# Fitting a helical minibinder to a charged repeat protein

A surface that mixes charged side chains with hydrophobic patches poses a chemical problem: a binder must cover the patches without cutting the charges off from water and leaving them unpaired. The target here, pentatricopeptide repeat-containing protein At1g62350 from Arabidopsis thaliana, presents such a surface.

Target sequence: MSKEGLIAAKELKRLQTQSVRLDRFIGSHVSRLLKSDLVSVLAEFQRQNQVFLCMKLYEVVRREIWYRPDMFFYRDMLMMLARNKKVDETKKVWEDLKKEEVLFDQHTFGDLVRGFLDNELPLEAMRLYGEMRESPDRPLSLPFRVILKGLVPYPELREKVKDDFLELFPGMIVYDPPEDICEDSDEEARTDSDLE

Starting 78-residue minibinder: MRRRRYTREEEIEYEFQVELFRERLRDHYEFLRDSGLTNEEIIEYFEVWARNYEKRKDPVKEDAFKRVLNELKRELSQ

Computed backbone of the complex, before any changes:
């Protein structure tokens, strides 16, 4: 991150409680940052869980017609919002990406569903799973394995997704976690070199 | 092999994207390992993403992503 990016990040944090001055600073200085600096500042605020500032910069990035955010931009925003349990902001970002016709592939859907599961948001995760299933892209087995690992704490939901998986990929195996099967069967599967 | 020629602005973007993708793929590799995927499955996962950049006709990001993916492949092949 350049010196200009670092200065902007410090000033944004200082101004975050002063809405008029913050918006003026965004309009006059942040909108003139190099795209690489703007993206780097946003990424740093995502790491810091600075949700309010992330949402402000999210709008700046989306207004920049020359930048053209990719699916990683939206994925990173949604993963940060899941981590901070920001359900309303998640709905906003989802509506925005649908209006902009951003297409997630099946692997990115799997990541997002897993992200919401890992952050104890199974209702939102299952809504995203529904979007994944309704996608025109053909189903792939690897996203299901990512999701099924995240569903270990939610056995009823896990059985539903497991049924979908086995219907789509007959003959594939879903390994049950030891705690769900039996307390004393844990030792049998560790030697399988094809454990993927 | 010849890389396509870049303007100065494209060269700056390329180096930025390489740095960004190195961080992302490292973090994502660990995430996929935690989900039980093998190195081979993880490479396949990233190959799908590389094809997405190709389809979107974003040659600078495509080149940067493929460079980083090749670095990862070399590390994993020992």
């Amino acid at each position: 991150m350049s010196k200009e990016g670092l200065i902007a990040a410090k000033e944004l944090k200082r101004l975050q409680t002063q809405s008029v001055r913050l918006d003026r600073f965004i309009g006059s200085h942040v909108s003139r940052l190099l795209k690489s600096d703007l993206v780097s500042v946003l990424a740093e605020f995502q790491r810091q869980n600075q949700v309010f500032l992330c949402m402000k910069l999210y709008e700046v990035v989306r207004r920049e017609i020359w930048y053209r955010p990719d699916m990683f931009f939206y994925r990173d925003m949604l993963m940060m919002l899941a981590r901070n349990k920001k359900v309303d902001e998640t709905k906003k970002v989802w509506e925005d990406l649908k209006k902009e016709e951003v297409l997630f592939d099946q692997h990115t859907f799997g990541d997002l569903v897993r992200g919401f599961l890992d952050n104890e948001l199974p209702l939102e995760a299952m809504r995203l799973y529904g979007e994944m299933r309704e996608s025109p892209d053909r189903p792939l087995s690897l996203p299901f394995r990512v999701i099924l690992k995240g569903l270990v704490p939610y056995p009823e939901l896990r059985e539903k997704v497991k049924d979908d998986f086995l219907e789509l990929f007959p003959g594939m195996i879903v390994y049950d976690p030891p705690e769900d099967i039996c307390e004393d069967s844990d030792e049998e599967a560790r030697t399988d070199s094809d454990l993927e | 092999m010849r890389r396509r020629r870049y303007t100065r602005e494209e060269e700056i973007e390329y180096e930025f994207q390489v740095e960004l993708f190195r961080e992302r793929l490292r973090d994502h590799y660990e995430f996929l390992r935690d989900s039980g995927l093998t190195n081979e499955e993880i490479i396949e996962y990233f190959e799908v993403w590389a094809r997405n950049y190709e389809k979107r006709k974003d040659p600078v990001k495509e080149d940067a992503f493929k460079r980083v993916l090749n670095e990862l492949k070399r590390e994993l092949s020992q």

The binder engages mainly through its first two helices. Target residues are labeled as such, and all others are the binder's. Each design modifies the best design so far and is compared with it. All structures and effects on binding are computed, and none has been tested experimentally.

## 1. Phe16Ser + Arg24Ser + Ser35Tyr + Tyr53Phe

This design is predicted to bind far worse and is dropped. Originally, Phe16 rests against target Ser36 and Val39, and Arg24 forms a salt bridge with target Asp76. Serine offers neither bulk nor charge, a plausible cause, but the new binder cannot be placed reliably enough to read its contacts.

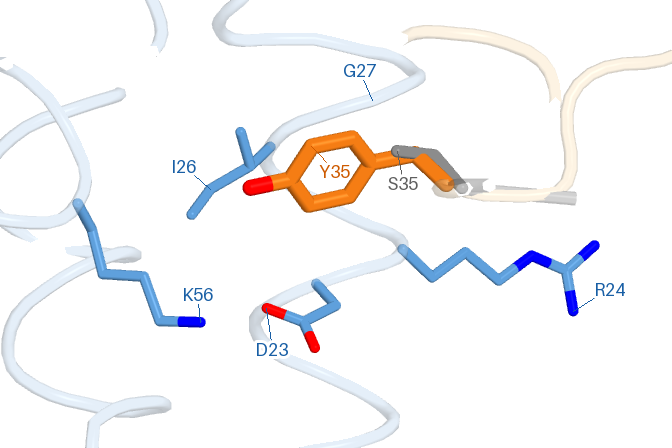
Ser35Tyr near target Asp23, Arg24 and Lys56, with the old binder overlaid on the new pose (old side chain gray, new orange, target blue). Throughout, dashed lines are the polar contacts of just the one model drawn; the text follows the consensus of the predictions, so the two can differ.

## 2. Gln17Tyr + Phe31Trp + Tyr53Phe

The combination is predicted to be harmless but no improvement, so the starting design stays. On helix 1, Trp31 gives up target Val146 and reaches target Met79, Gly115 and Asp118. On helix 2, Phe53 loses tyrosine's hydrogen bond to target Asp70. Tyr17 finds no lasting partner, and the gains and losses may cancel.

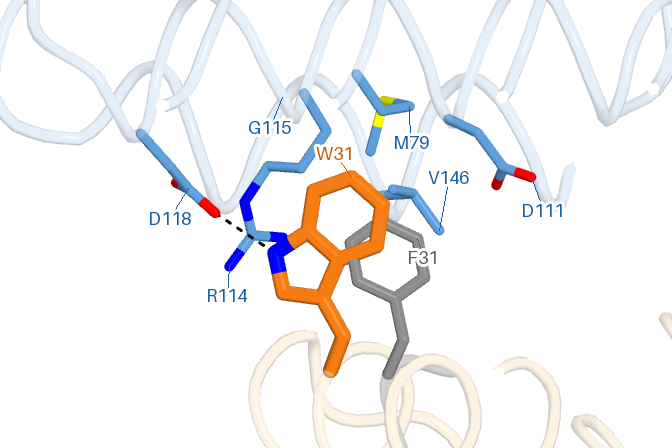
Phe31Trp among target Met79, Asp111, Arg114 and Asp118.

## 3. Ile12Arg + Phe31Trp + Ser35Ala + Trp49Asp

This design is expected to be a stronger binder, and all four changes carry forward. Trp31 again reaches target Met79, whose flexible, nonpolar side chain suits a broad ring. Ala35 loses serine's hydrogen bond to target Arg114, and Arg12 makes no stable contact.

On helix 2, Asp49 gives up packing against target Met71 and Phe72 and hydrogen-bonds to target His107, though near the like charge of target Asp105. These mixed contacts do not clearly explain the gain.

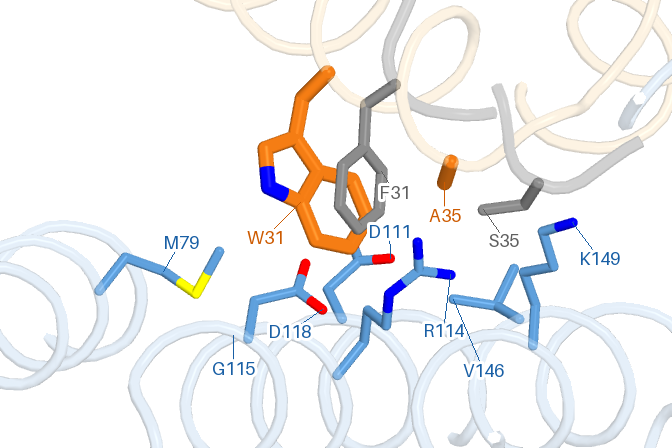
Phe31Trp + Ser35Ala beside target Met79, Arg114 and Val146.

## 4. Phe16Tyr + Gly36Gln

By the model, this design is less likely to bind, and it is set aside. The ring at 16 moves from target Ser36 and Val39 to target Ser40, while the loop backbone at Gln36 bonds to target Arg145. The binder shifts and Tyr45 loses hydrogen bonding to target His107, which may be the cost.

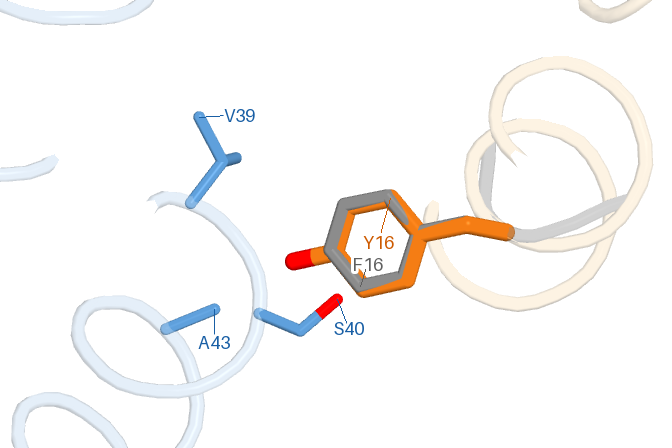
Phe16Tyr near target Val39, Ser40 and Ala43, with the old binder overlaid on the new pose.

## 5. His28Arg

This change is computed to be unfavorable, so histidine stays. His28, on helix 1, hydrogen-bonds to target Asp111. Arginine makes that a salt bridge but brings a positive charge close to target Arg75. Repulsion probably outweighs the new pairing: a charge must suit all its neighbors.

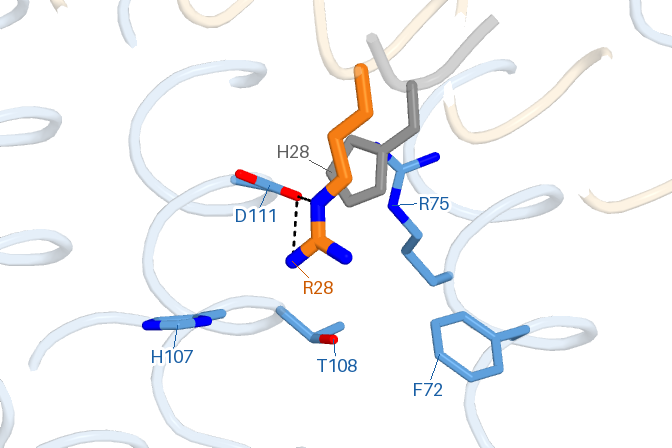
His28Arg with target Arg75, His107 and Asp111.

## 6. Asn52Thr + Tyr53Phe

The pair is predicted to be helpful and is kept. Both helix 2 positions retain their partners: Thr52 hydrogen-bonds to target Asp105, and Phe53 lies against target Phe72. Tyr53 has already lost its bond to target Asp70 in design 3, so shedding an unpaired hydroxyl may help, though neither change is tested alone.

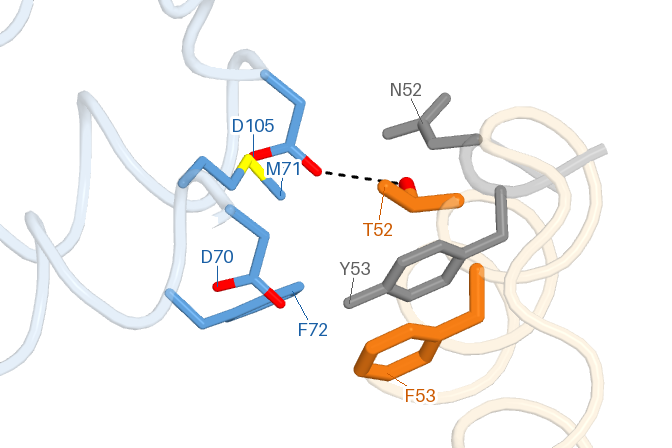
Asn52Thr + Tyr53Phe beside target Asp70, Phe72 and Asp105.

## 7. Arg24Tyr + Arg56Trp

A much weaker binder is expected, and both arginines stay. Arg24 pairs with target Asp76, while Arg56 hydrogen-bonds to the backbone of target Leu103. Rigid, neutral rings likely substitute poorly for these flexible, charged donors, although the model finds no trustworthy arrangement for the new complex.

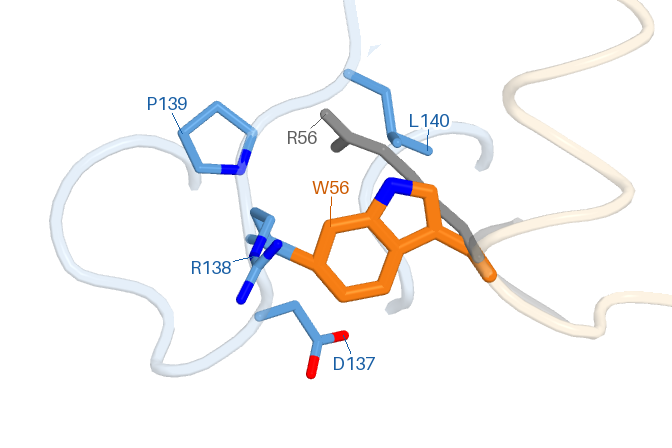
Arg56Trp near target Asp137, Arg138 and Leu140, with the old binder overlaid on the new pose.

## 8. Phe21Leu + Trp31Phe + Arg33Leu + Thr52Asn

This design is predicted to bind worse and is discarded. Phe31 regains target Val146 but loses target Met79 and a hydrogen bond to target Asp118. Asn52 still bonds to target Asp105, and positions 21 and 33 have no consistent partner before or after. The smaller ring at 31 is a plausible but unproven cause.

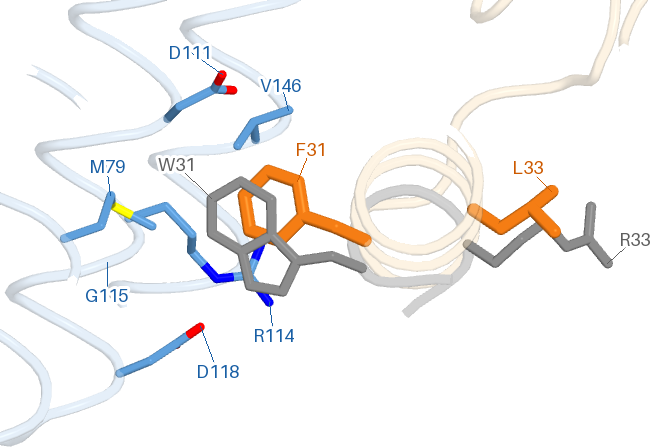
Trp31Phe + Arg33Leu with target Met79, Asp118 and Val146.

## 9. Ala35Gln

The change is computed to be favorable and carries forward. At the end of helix 1, alanine touches target Val146 and Lys149. Glutamine lies along target Arg114 and hydrogen-bonds to it, while its backbone bonds to target Lys149. Its reach and neutral amide seem to suit this basic patch. The binder also shifts, bringing Phe21 against target Phe72 and breaking Thr52's bond to target Asp105.

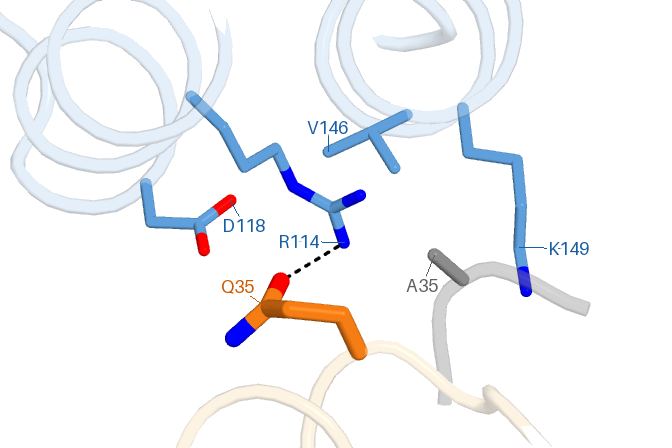
Ala35Gln beside target Arg114, Val146 and Lys149.

## 10. Gln17Tyr + Glu23Ile + Ser77Gly

By the model, this design is slightly more likely to bind, and it becomes the best design so far. Tyr17 now meets target Tyr67, while Ile23 trades a salt bridge with target Arg47 for packing against target Ser40. Gly77, on helix 3, has no regular target contact. Added packing may narrowly outweigh lost charge pairing.

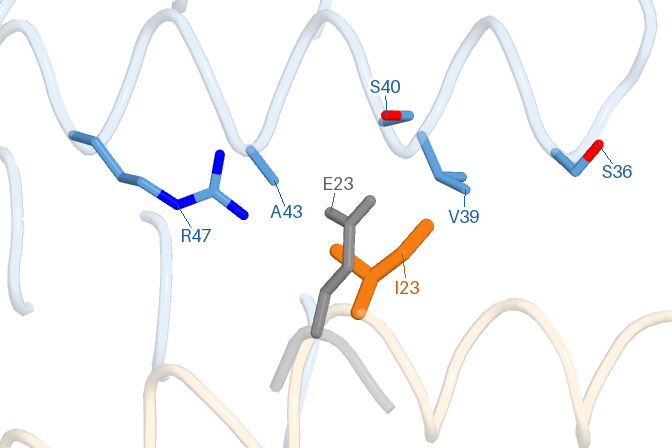
Glu23Ile near target Val39, Ser40 and Arg47.

## 11. Phe21Tyr + Arg56Val

Predicted binding is about the same, and the pair is not adopted. Tyr21 keeps target Phe72 and adds a hydrogen bond to target Asp70. Val56 still touches target Leu103 but loses the bond to its backbone and a salt bridge with target Asp137. These effects may offset each other.

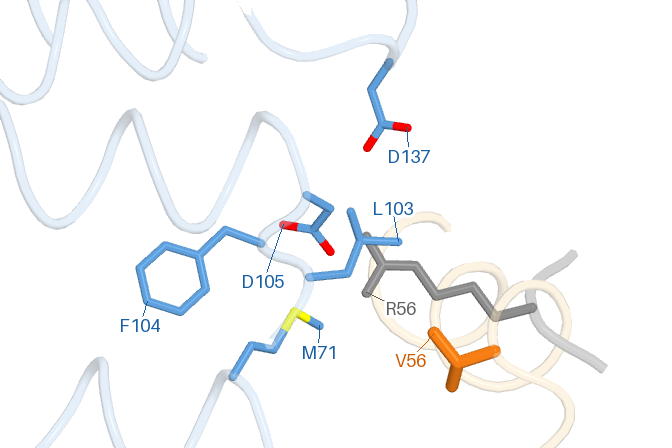
Arg56Val beside target Leu103, Asp105 and Asp137.

## 12. Phe16Ala + Asn39His + Arg51Ile + Arg67Leu

Together these changes are predicted to be very harmful, and none is kept. Ala16 still touches target Trp66 and Tyr67 but loses target Lys35, and His28 parts from target Arg75. The other changed positions lack stable target contacts, which points to the missing ring, although effects on the binder's fold remain possible.

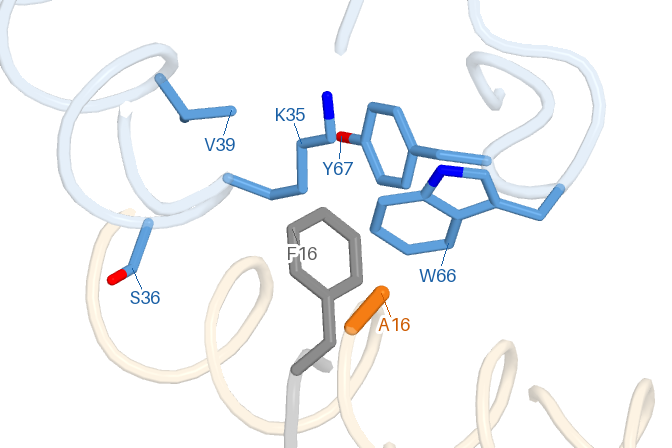
Phe16Ala among target Lys35, Trp66 and Tyr67.

## 13. Leu20Val + Trp31His + Gly36Tyr

The model rates this design far less likely to bind, so it is dropped. Val20 keeps target Val39 but loses target Tyr67. His31 hydrogen-bonds to target Asp111 in place of tryptophan's broad packing, and Tyr36 finds no partner. Arg24 also loses its salt bridge with target Asp76. Smaller side chains at 20 and 31 probably leave the interface underfilled.

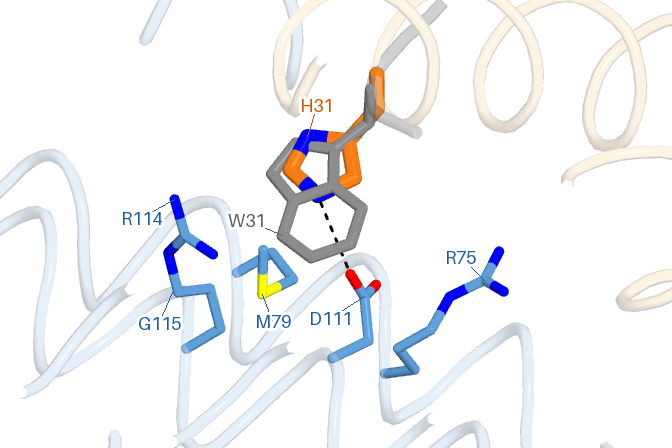
Trp31His with target Met79, Asp111 and Arg114.

## 14. Ile23Phe + Gly36Trp + Tyr45Asn + Val48Gln

This set is computed to be strongly unfavorable and is discarded. Beforehand, Tyr45 and Val48 on helix 2 rest against target His107, and Tyr45 bonds to target Asp111. The binder now sits differently, with Asn45 at target Arg145 and Tyr175, Gln48 at target Met172, and neither new ring engaged. Losing the original helix 2 contacts may explain the move.

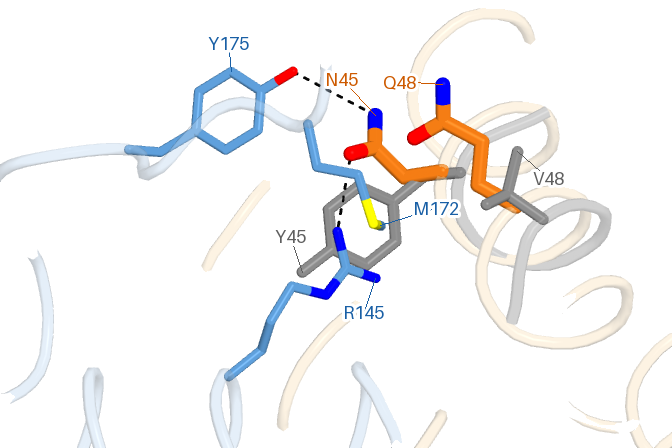
Tyr45Asn + Val48Gln near target Arg145, Met172 and Tyr175, with the old binder overlaid on the new pose.

## 15. Phe16Trp + Tyr45Asn

This design is predicted to bind much worse and is not kept. Its position on the target is too uncertain to interpret. Tryptophan may crowd the site at target Lys35, Trp66 and Tyr67, while asparagine is probably too short to span target His107 and Asp111 as tyrosine does.

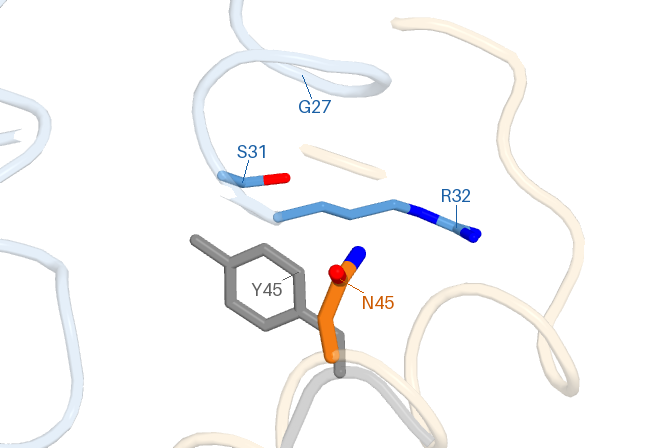
Tyr45Asn near target Gly27, Ser31 and Arg32, with the old binder overlaid on the new pose.

## 16. Phe16Asp + Arg24Val + Asp27Trp + Phe53Met

The result is expected to be a far weaker binder and is set aside. Asp16 leaves the target's aromatic patch to bond with target Ser36. Val24 and Trp27 forfeit salt bridges to target Asp76 and Arg47, respectively, while Met53 keeps target Phe72. Trp27's packing against target Arg47 and Arg83 apparently cannot compensate.

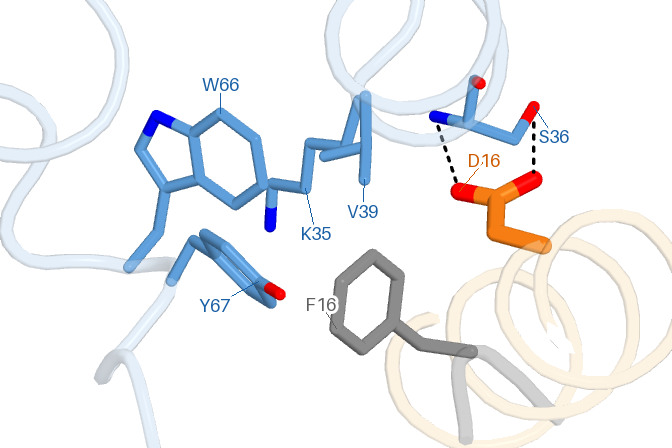
Phe16Asp beside target Ser36, Trp66 and Tyr67.

## What this target wants from a binder

Design 10 is the best overall and is predicted to bind far better than the start. It carries Ile12Arg + Gln17Tyr + Glu23Ile + Phe31Trp + Ser35Gln + Trp49Asp + Asn52Thr + Tyr53Phe + Ser77Gly.

Final sequence: MRRRRYTREEEREYEFYVELFRIRLRDHYEWLRDQGLTNEEIIEYFEVDARTFEKRKDPVKEDAFKRVLNELKRELGQ

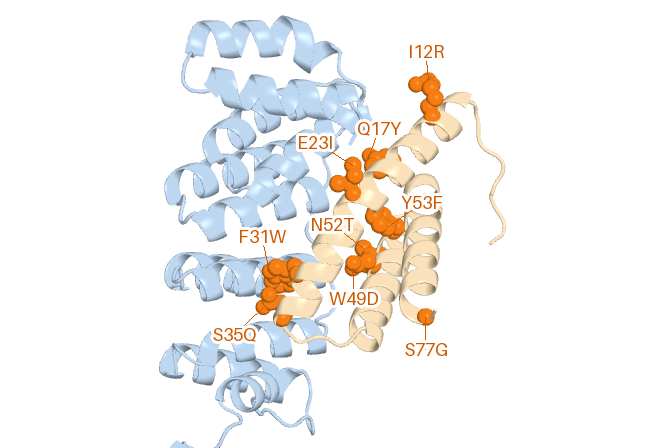
The final complex, with the target pale blue, the binder pale orange and side chains that differ from the start as orange spheres.

On helix 1, the predictions favor substantial hydrophobic side chains: Phe16, Tyr17 and Leu20 around target Tyr67, and Trp31 against target Met79. Among them belong matched polar groups: Arg24 for target Asp76, Asp27 for target Arg47, His28 between target Arg75 and Asp111, and Gln35 for target Arg114.

On helix 2, they favor Tyr45 spanning target His107 and Asp111, supported by Val48 and Asp49, with Phe53 against target Phe72. Position 56 appears more forgiving, since valine is tolerated alongside Tyr21.

The predictions argue against arginine at 28, smaller rings at 31, and replacing Phe16, Arg24 or Tyr45. Only His28Arg and Ala35Gln are tested alone, so the other preferences are inferences from combined changes and modeled contacts.